Mutations in a minibinder designed against ribose 5-phosphate isomerase B

The target was bacterial ribose 5-phosphate isomerase B, with the sequence: MTENAHPILIGSDHAGYEMKEFIKQYLSQKNIPFEEAGTAQYDETDDYPLVAFKLAQKISSGEFQRGILLCGTGIGASIAANRVKGVRAALCSTPETARMSRLHNNSNVLVLGGRVTSREMVPQIINAWLEASFEGGRHQRRIEMLDSSGNIATH

The starting binder, of 68 residues, had the sequence: NITEEAKELMEAFKYIRKNNPDTRKGKTTDKEWEKKMKKVLKEIEKAEKKGKITQSEAERKVAKVALQ

A model of the two together, with the target as the first chain:
């Protein structure tokens, strides 16, 4: 099976649902391929950790390279996604933090708060995140510390 | 469909369980865990065919068992 040109995996809980639909329209208009983690249907009773775990697992396993995750403020979703080894979820509210998360932190999940992020800023945040590349160097050593910290568990 | 989403969530929990062994202390063995998950999937599939379950209900059933 021929792999698609790096589709973005996108998911949300109910609080991020409307922002997710907006972003899907934006990605479509820009001809950026994407797939959804979870159902396209609004479900006000869903639980943000579950969509975060589904999305994060697919990033961690390499099935997808990058993802966008939305919830109300983004805080809980960021916490949940970062529990999955190899995921570097960055909660960003500006193009600058999105750019820096790529340049310095090699973020592979962009997290947005659907209730707290201006719709006007969203295209700029996404563009900055998609266009920036990880700088490596001293930043790579720091990321390797993150990937190794799972071995600091109790004796 | 609802069953497929439940399977995807189950795979996520399986992955997390595999990569975080300390989360399993005092809990269900891997063999018993797999058996319970297969049973839950069958229940979800049957309920979906009857139109008697929502996706969030199915996923909460998976999560309840997965965290044992």
């Amino acid at each position: 099976m021929t792999e698609n040109a790096h589709p973005i995996l996108i998911g949300s809980d109910h609080a991020g649902y409307e922002m997710k639909e907006f972003i899907k329209q934006y990605l479509s208009q820009k001809n950026i391929p994407f797939e959804e983690a979870g159902t396209a249907q609004y479900d006000e009773t869903d639980d943000y950790p579950l969509v975060a775990f589904k999305l994060a697992q697919k990033i961690s396993s390499g099935e997808f390279q990058r993802g966008i995750l939305l919830c109300g403020t983004g805080i809980g979703a960021s916490i949940a996604a970062n529990r999955v080894k190899g995921v570097r979820a960055a909660l960003c509210s500006t193009p600058e933090t999105a750019r820096m998360s790529r340049l310095h932190n090699n973020s592979n999940v962009l997290v947005l708060g659907g209730r707290v992020t201006s719709r006007e800023m969203v295209p700029q945040i996404i563009n900055a995140w998609l266009e920036a590349s990880f700088e490596g160097g001293r930043h790579q050593r720091r990321i390797e510390m993150l990937d190794s910290s799972g071995n600091i568990a109790t004796h | 469909n609802i069953t497929e989403e439940a399977k995807e969530l189950m795979e996520a929990f399986k992955y997390i369980r595999k990569n975080n062994p300390d989360t399993r202390k005092g809990k269900t063995t891997d063999k018993e865990w797999e058996k319970k998950m297969k049973k839950v999937l069958k229940e979800i599939e049957k309920a979906e065919k009857k139109g008697k379950i929502t996706q969030s209900e199915a996923e909460r059933k998976v999560a309840k068992v997965a965290l044992q």

All structures, and every rise, fall or lack of change in binding, were computed rather than measured.

The first design put glutamine in place of Glu8, which lay in the binder's first helix and formed a salt bridge with target Lys58. Of the two, the variant and the starting sequence, the latter was predicted to bind better, and it remained the template, the best design so far and the basis for the next. The variant could not be placed reliably on the target. Glutamine is shaped like glutamate but neutral, so the charge probably mattered.

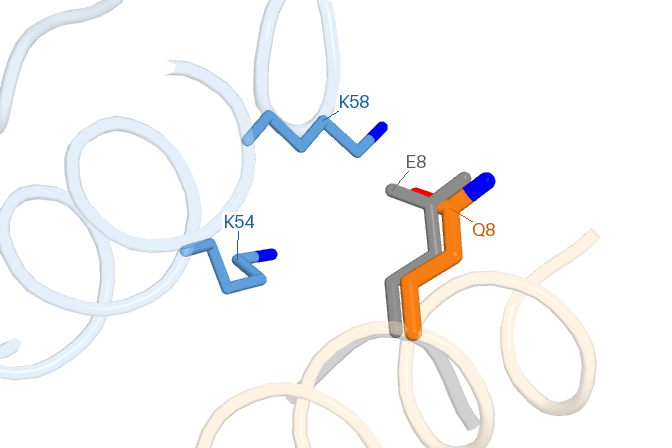
Glutamine (orange) in place of binder Glu8 (gray), overlaid on the template's pose, with target Lys54 and Lys58 (blue). Here and below, any dashes link polar atoms that lie close in one sampled model; the description keeps to bonds found in a majority of the models.

The next design had threonine in place of Glu5 and arginine in place of Glu11, both in the first helix. Glu5 lay against target Gly38 and formed a salt bridge with target Lys54, while Glu11 only grazed target Gln57. The pair was predicted to weaken binding. No dependable complex emerged. Threonine may have been too short to reach the lysine, although the two effects could not be separated.

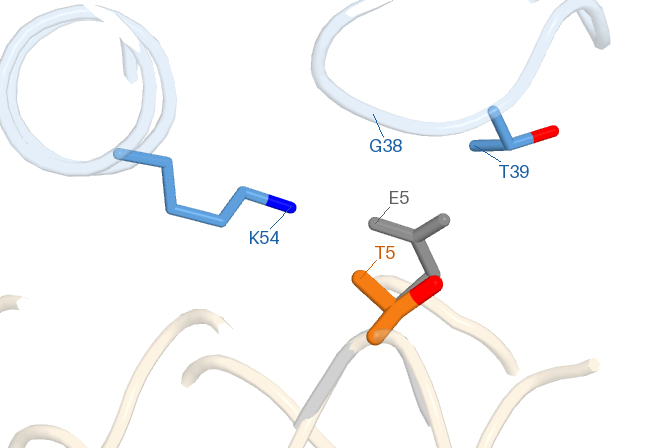
Threonine in place of binder Glu5, overlaid on the template's pose, with target Gly38, Thr39 and Lys54.

Glutamine was then tried in place of Asn1, a loop residue at the binder's amino terminus with no lasting target contact. Introducing it brought essentially no shift in predicted binding, and the template was kept. The glutamine likewise found no regular partner, which probably explained the indifference.

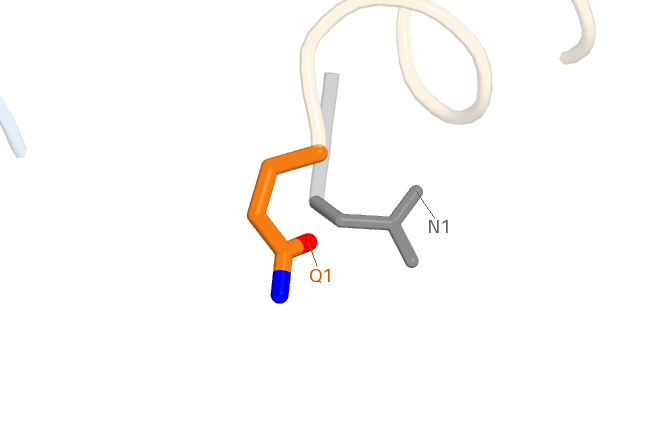
Glutamine in place of binder Asn1, with no target residue near enough to be drawn.

Aspartate in place of Glu5 altered the binder's partner for target Gly38 and Lys54, this time alone. In this variant, the modelled hold on the target was weaker. Its position was uncertain, but since aspartate keeps the charge and is one methylene shorter, lost reach was a likely cause.

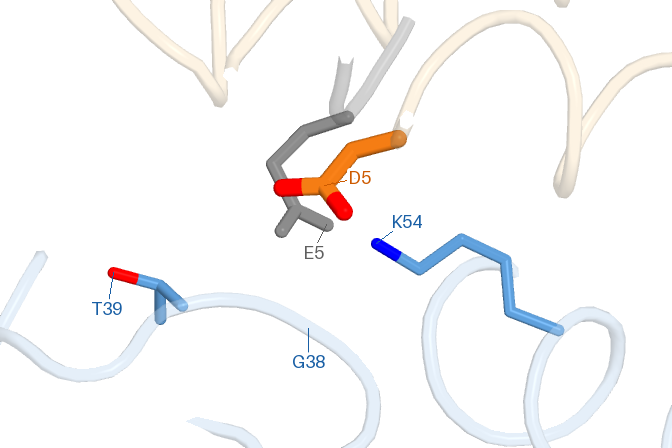
Aspartate in place of binder Glu5, with target Gly38, Thr39 and Lys54.

Another design combined glutamine in place of Glu5, beside those same target residues, with lysine in place of Glu32, a second-helix residue without a persistent contact. Predicted affinity turned out much higher, and both mutations entered the template. Gln5 still rested on target Gly38 and met target Lys54 through a hydrogen bond instead of a salt bridge, while Lys32 did not engage the target. Length thus seemed more important than charge at position 5, but the contacts did not explain so large a gain, and neither mutation could be credited alone.

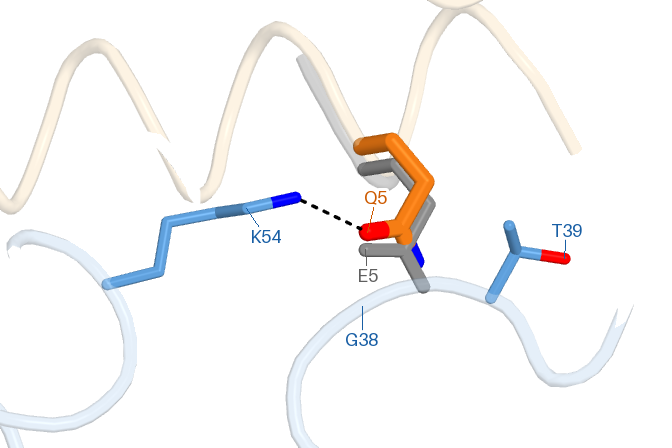
Glutamine in place of binder Glu5, with target Gly38, Thr39 and Lys54.

Isoleucine in place of Leu9 and valine in place of Ala12 came next, both in the first helix. Leu9 had packed against target Leu50 and Lys54, and Ala12 against target Phe53 and Gln57. The computed verdict was a large loss. The binder had no well-defined placement. Both new residues branch at the beta carbon, which suits helices less well and may have crowded a close-fitting surface, though either could have been responsible.

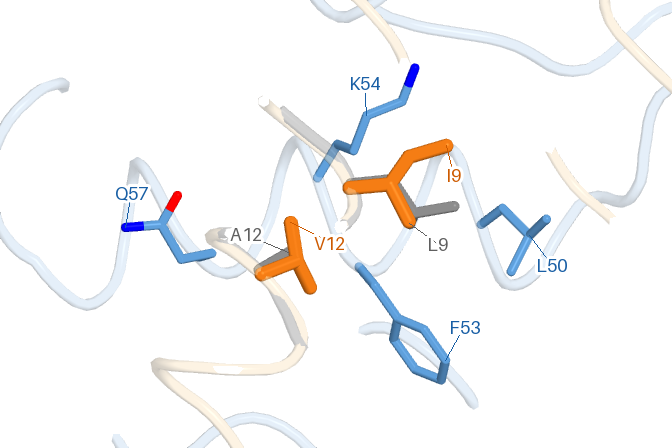
Isoleucine and valine in place of binder Leu9 and Ala12, overlaid on the template's pose, with target Leu50, Phe53, Lys54 and Gln57.

Aspartate was put in place of Asn20, a binder loop residue that brushed target Arg83. Between template and variant, the better predicted binder was the template. Asp20 made no sustained contact, which suggested that it was too short or poorly oriented to exploit the arginine's opposite charge.

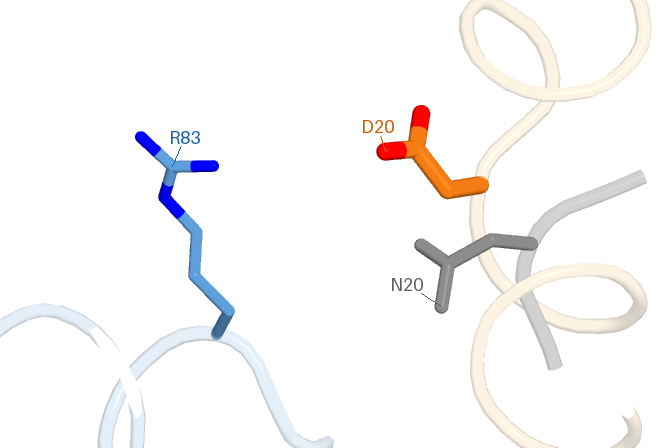
Aspartate in place of binder Asn20, with target Arg83.

Proline in place of Tyr15 changed a first-helix residue that lay across target Gln57, Ser60, Ser61 and Val84 and hydrogen bonded to Ser60. The calculations predicted weaker binding. Pro15 only skimmed Gln57, although binder Gln55 gained a hydrogen bond to target Thr39. Losing the broad ring and its hydroxyl probably accounted for the decline, perhaps together with proline's tendency to disturb helices.

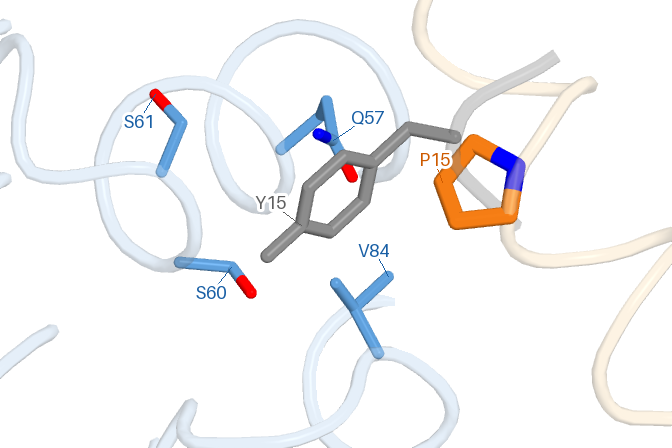
Proline in place of binder Tyr15, with target Gln57, Ser60, Ser61 and Val84.

In the binder's third helix, tyrosine in place of Gln55 was paired with threonine in place of Arg60. Gln55 had touched target Thr39, while Arg60 made a hydrogen bond to the backbone of target Thr45 and a salt bridge with target Asp47. Introducing both gave a steep decline in predicted binding. No reliable arrangement was found. Short, neutral threonine could hardly reproduce the arginine's interactions, but the bulky tyrosine may also have contributed.

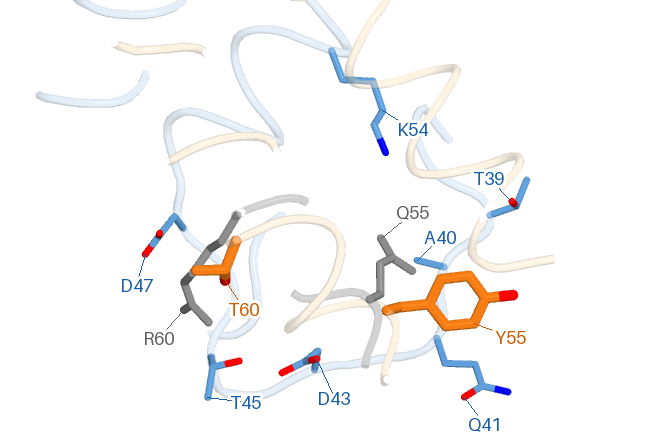
Tyrosine and threonine in place of binder Gln55 and Arg60, with target residues including Thr39, Thr45 and Asp47.

Asparagine was next put in place of Glu59, a third-helix residue that formed a salt bridge with target Lys54. The binder's predicted grip was far weaker in this variant. Its contacts could not be assigned, but a shorter, uncharged side chain presumably gave up the pairing with the lysine.

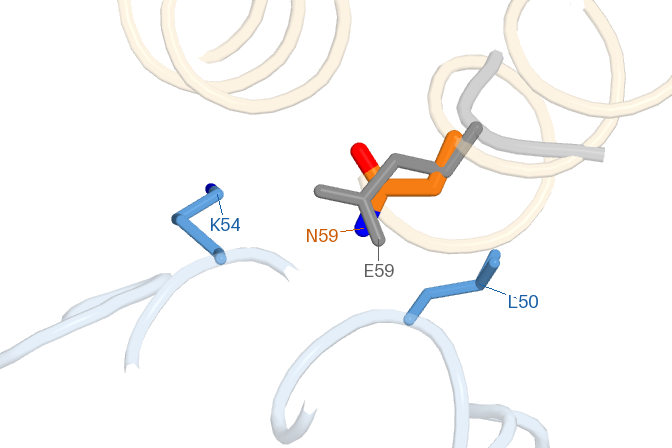
Asparagine in place of binder Glu59, with target Leu50 and Lys54.

The following design had glutamate in place of Ala12, whose methyl group sat against target Phe53 and Gln57. Computed affinity proved much lower. The complex was poorly defined. A long, charged side chain probably fitted badly in a snug space beside an aromatic ring.

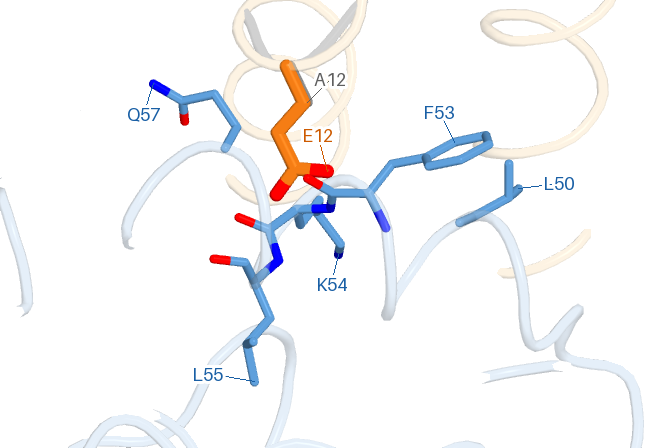
Glutamate in place of binder Ala12, overlaid on the template's pose, with target residues including Phe53, Lys54 and Gln57.

Glutamine in place of the same Ala12 was then combined with phenylalanine in place of Tyr15, which had covered target Gln57, Ser61 and Val84 and bonded to Ser60. The result was a heavy predicted loss. No trustworthy structure was obtained. Every larger residue tried at position 12 had now accompanied a large loss, pointing to limited room, although removal of the tyrosine hydroxyl was not tested separately.

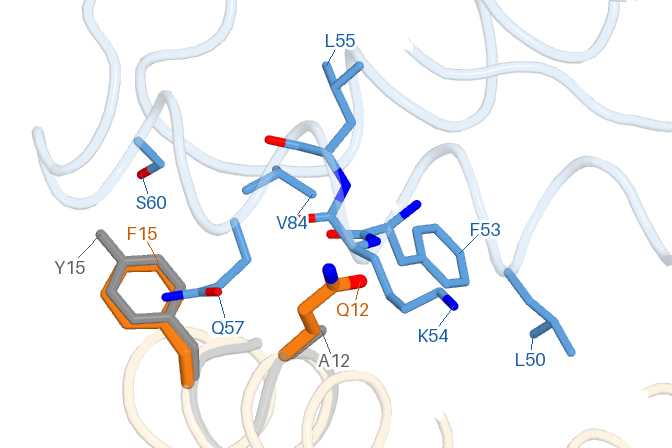
Glutamine and phenylalanine in place of binder Ala12 and Tyr15, overlaid on the template's pose, with target residues including Phe53, Gln57, Ser60 and Val84.

Aspartate in place of Leu9 changed the binder side chain resting on target Leu50 and Lys54. Of the two designs, the template was by far the better predicted binder. The variant found no convincing position. A carboxylate was probably a poor match for the target's leucine and the hydrocarbon stem of its lysine, despite the positive charge nearby.

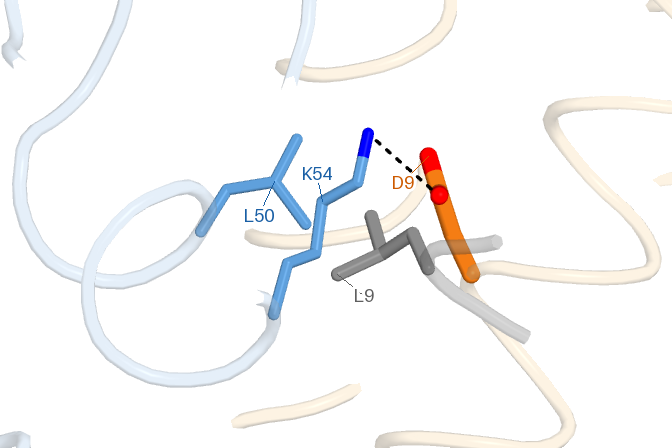
Aspartate in place of binder Leu9, with target Leu50 and Lys54.

Methionine was tried in place of Glu59, the binder's salt-bridge partner for target Lys54. This mutation was predicted to weaken binding greatly. The binding geometry was again unresolved. Methionine has comparable reach to glutamate, so its failure alongside asparagine suggested that this position needed the negative charge.

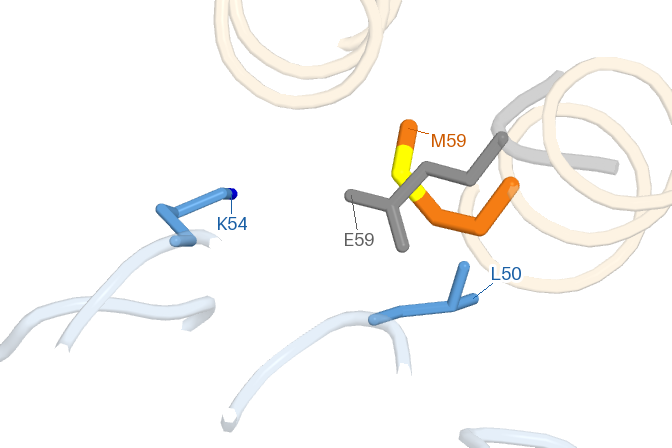
Methionine in place of binder Glu59, with target Leu50 and Lys54.

Lysine in place of Arg60 altered the binder residue that linked target Asp47 and the Thr45 backbone. The exchange produced a sharp fall in expected binding. With no credible complex to inspect, the likeliest reading was that positive charge alone did not suffice, since arginine's flat guanidinium group can donate hydrogen bonds across a wider span than lysine's amine.

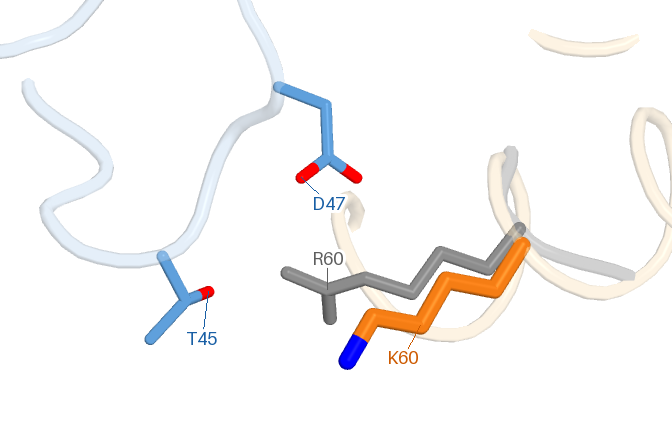
Lysine in place of binder Arg60, overlaid on the template's pose, with target Thr45 and Asp47.

Glutamine was then put in place of Asn20, the loop residue in glancing contact with target Arg83. In this variant the modelled hold was stronger, and it became the template. Gln20 hydrogen bonded to the backbone of target Arg83 and Lys85 and lay against Val84 and Lys85. Elsewhere, binder Tyr15 gained a hydrogen bond to the backbone of target Ser61, and binder Ala12 lost contact with target Phe53. The extra methylene apparently let the amide reach groups that neither asparagine nor aspartate could.

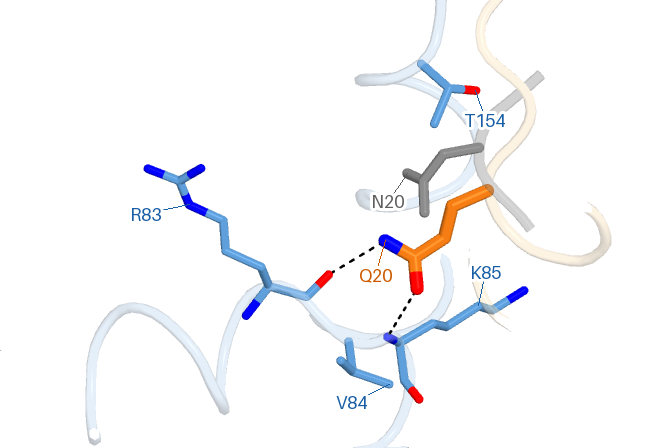
Glutamine in place of binder Asn20, with target Arg83, Val84, Lys85 and Thr154.

Tryptophan in place of Arg24 changed a binder loop residue that had no consistent target contact. Predicted affinity came out higher, and the mutation was carried into the template. Trp24 packed against target Phe53, while binder Ile16 lost its contact with that ring. The large indole probably covered this hydrophobic patch better than the isoleucine had.

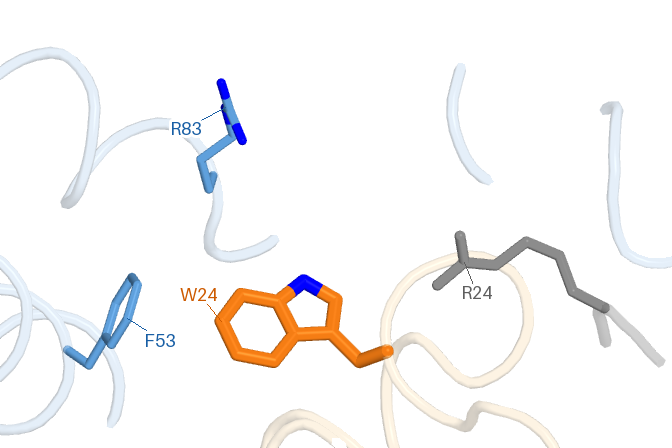
Tryptophan in place of binder Arg24, with the earlier binder overlaid on the new pose, beside target Phe53 and Arg83.

Glutamine in place of Glu8 was tried again on this template, where the glutamate only lightly touched target Lys54 and Lys58. The computed verdict was a severe loss. As before, the variant could not be positioned with confidence. Such light contacts did not explain the size of the effect, though longer-range attraction to the lysines may have mattered.

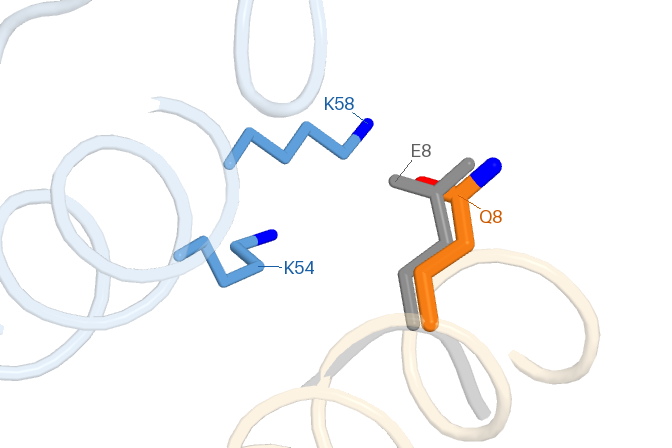
Glutamine in place of binder Glu8, overlaid on the template's pose, with target Lys54 and Lys58.

Asparagine in place of Gln20 restored the original loop residue where the glutamine had engaged target Arg83, Val84 and Lys85. Of template and variant, the template was predicted to bind far better. The variant had no dependable placement, consistent with the idea that the amide needed glutamine's length to reach the target backbone.

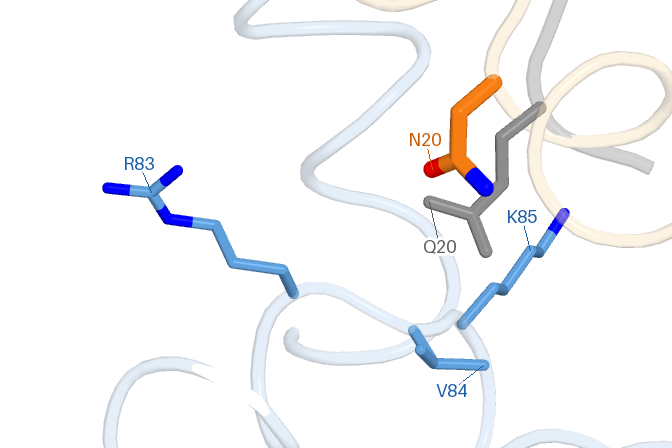
Asparagine in place of binder Gln20, with target Arg83, Val84 and Lys85.

The best design overall carried glutamine in place of Glu5, glutamine in place of Asn20, tryptophan in place of Arg24 and lysine in place of Glu32. It was predicted to bind far better than the starting binder, and its interface was modelled with confidence.

Its sequence was: NITEQAKELMEAFKYIRKNQPDTWKGKTTDKKWEKKMKKVLKEIEKAEKKGKITQSEAERKVAKVALQ

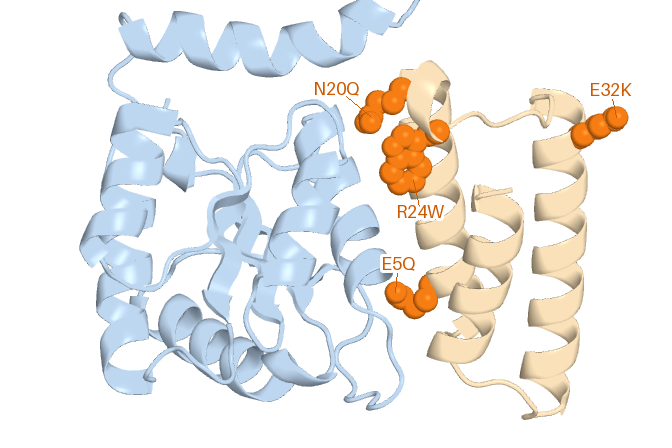
The whole final complex, with the target pale blue, the binder pale orange and the side chains that differ from the start as orange spheres.

The predictions favored a binder that covered the target's Leu50, Phe53 and Val84 with nonpolar side chains. Binder Leu9 and Ala63 met the leucine, Phe13 and Trp24 the phenylalanine, and Ile16 the valine. Alongside these, the preferred residues were a small alanine at position 12 and a tyrosine at position 15, which spread over target Gln57, Ser60 and Ser61.

Around this patch, the predictions favored polar groups of suitable length and charge. Glutamine served at binder position 5, facing target Lys54, and at position 20, facing the backbone of target Arg83 and Lys85. Glutamate was preferred at positions 8 and 59, near the target's lysines, and arginine at position 60, opposite target Thr45 and Asp47, with binder Gln55 and Ser56 adding contacts nearby. The changes to avoid, on these predictions, were shortening residue 5 or 20, neutralizing Glu8 or Glu59, enlarging Ala12, placing an acid at position 9 or proline at position 15, and exchanging Arg60 even for lysine.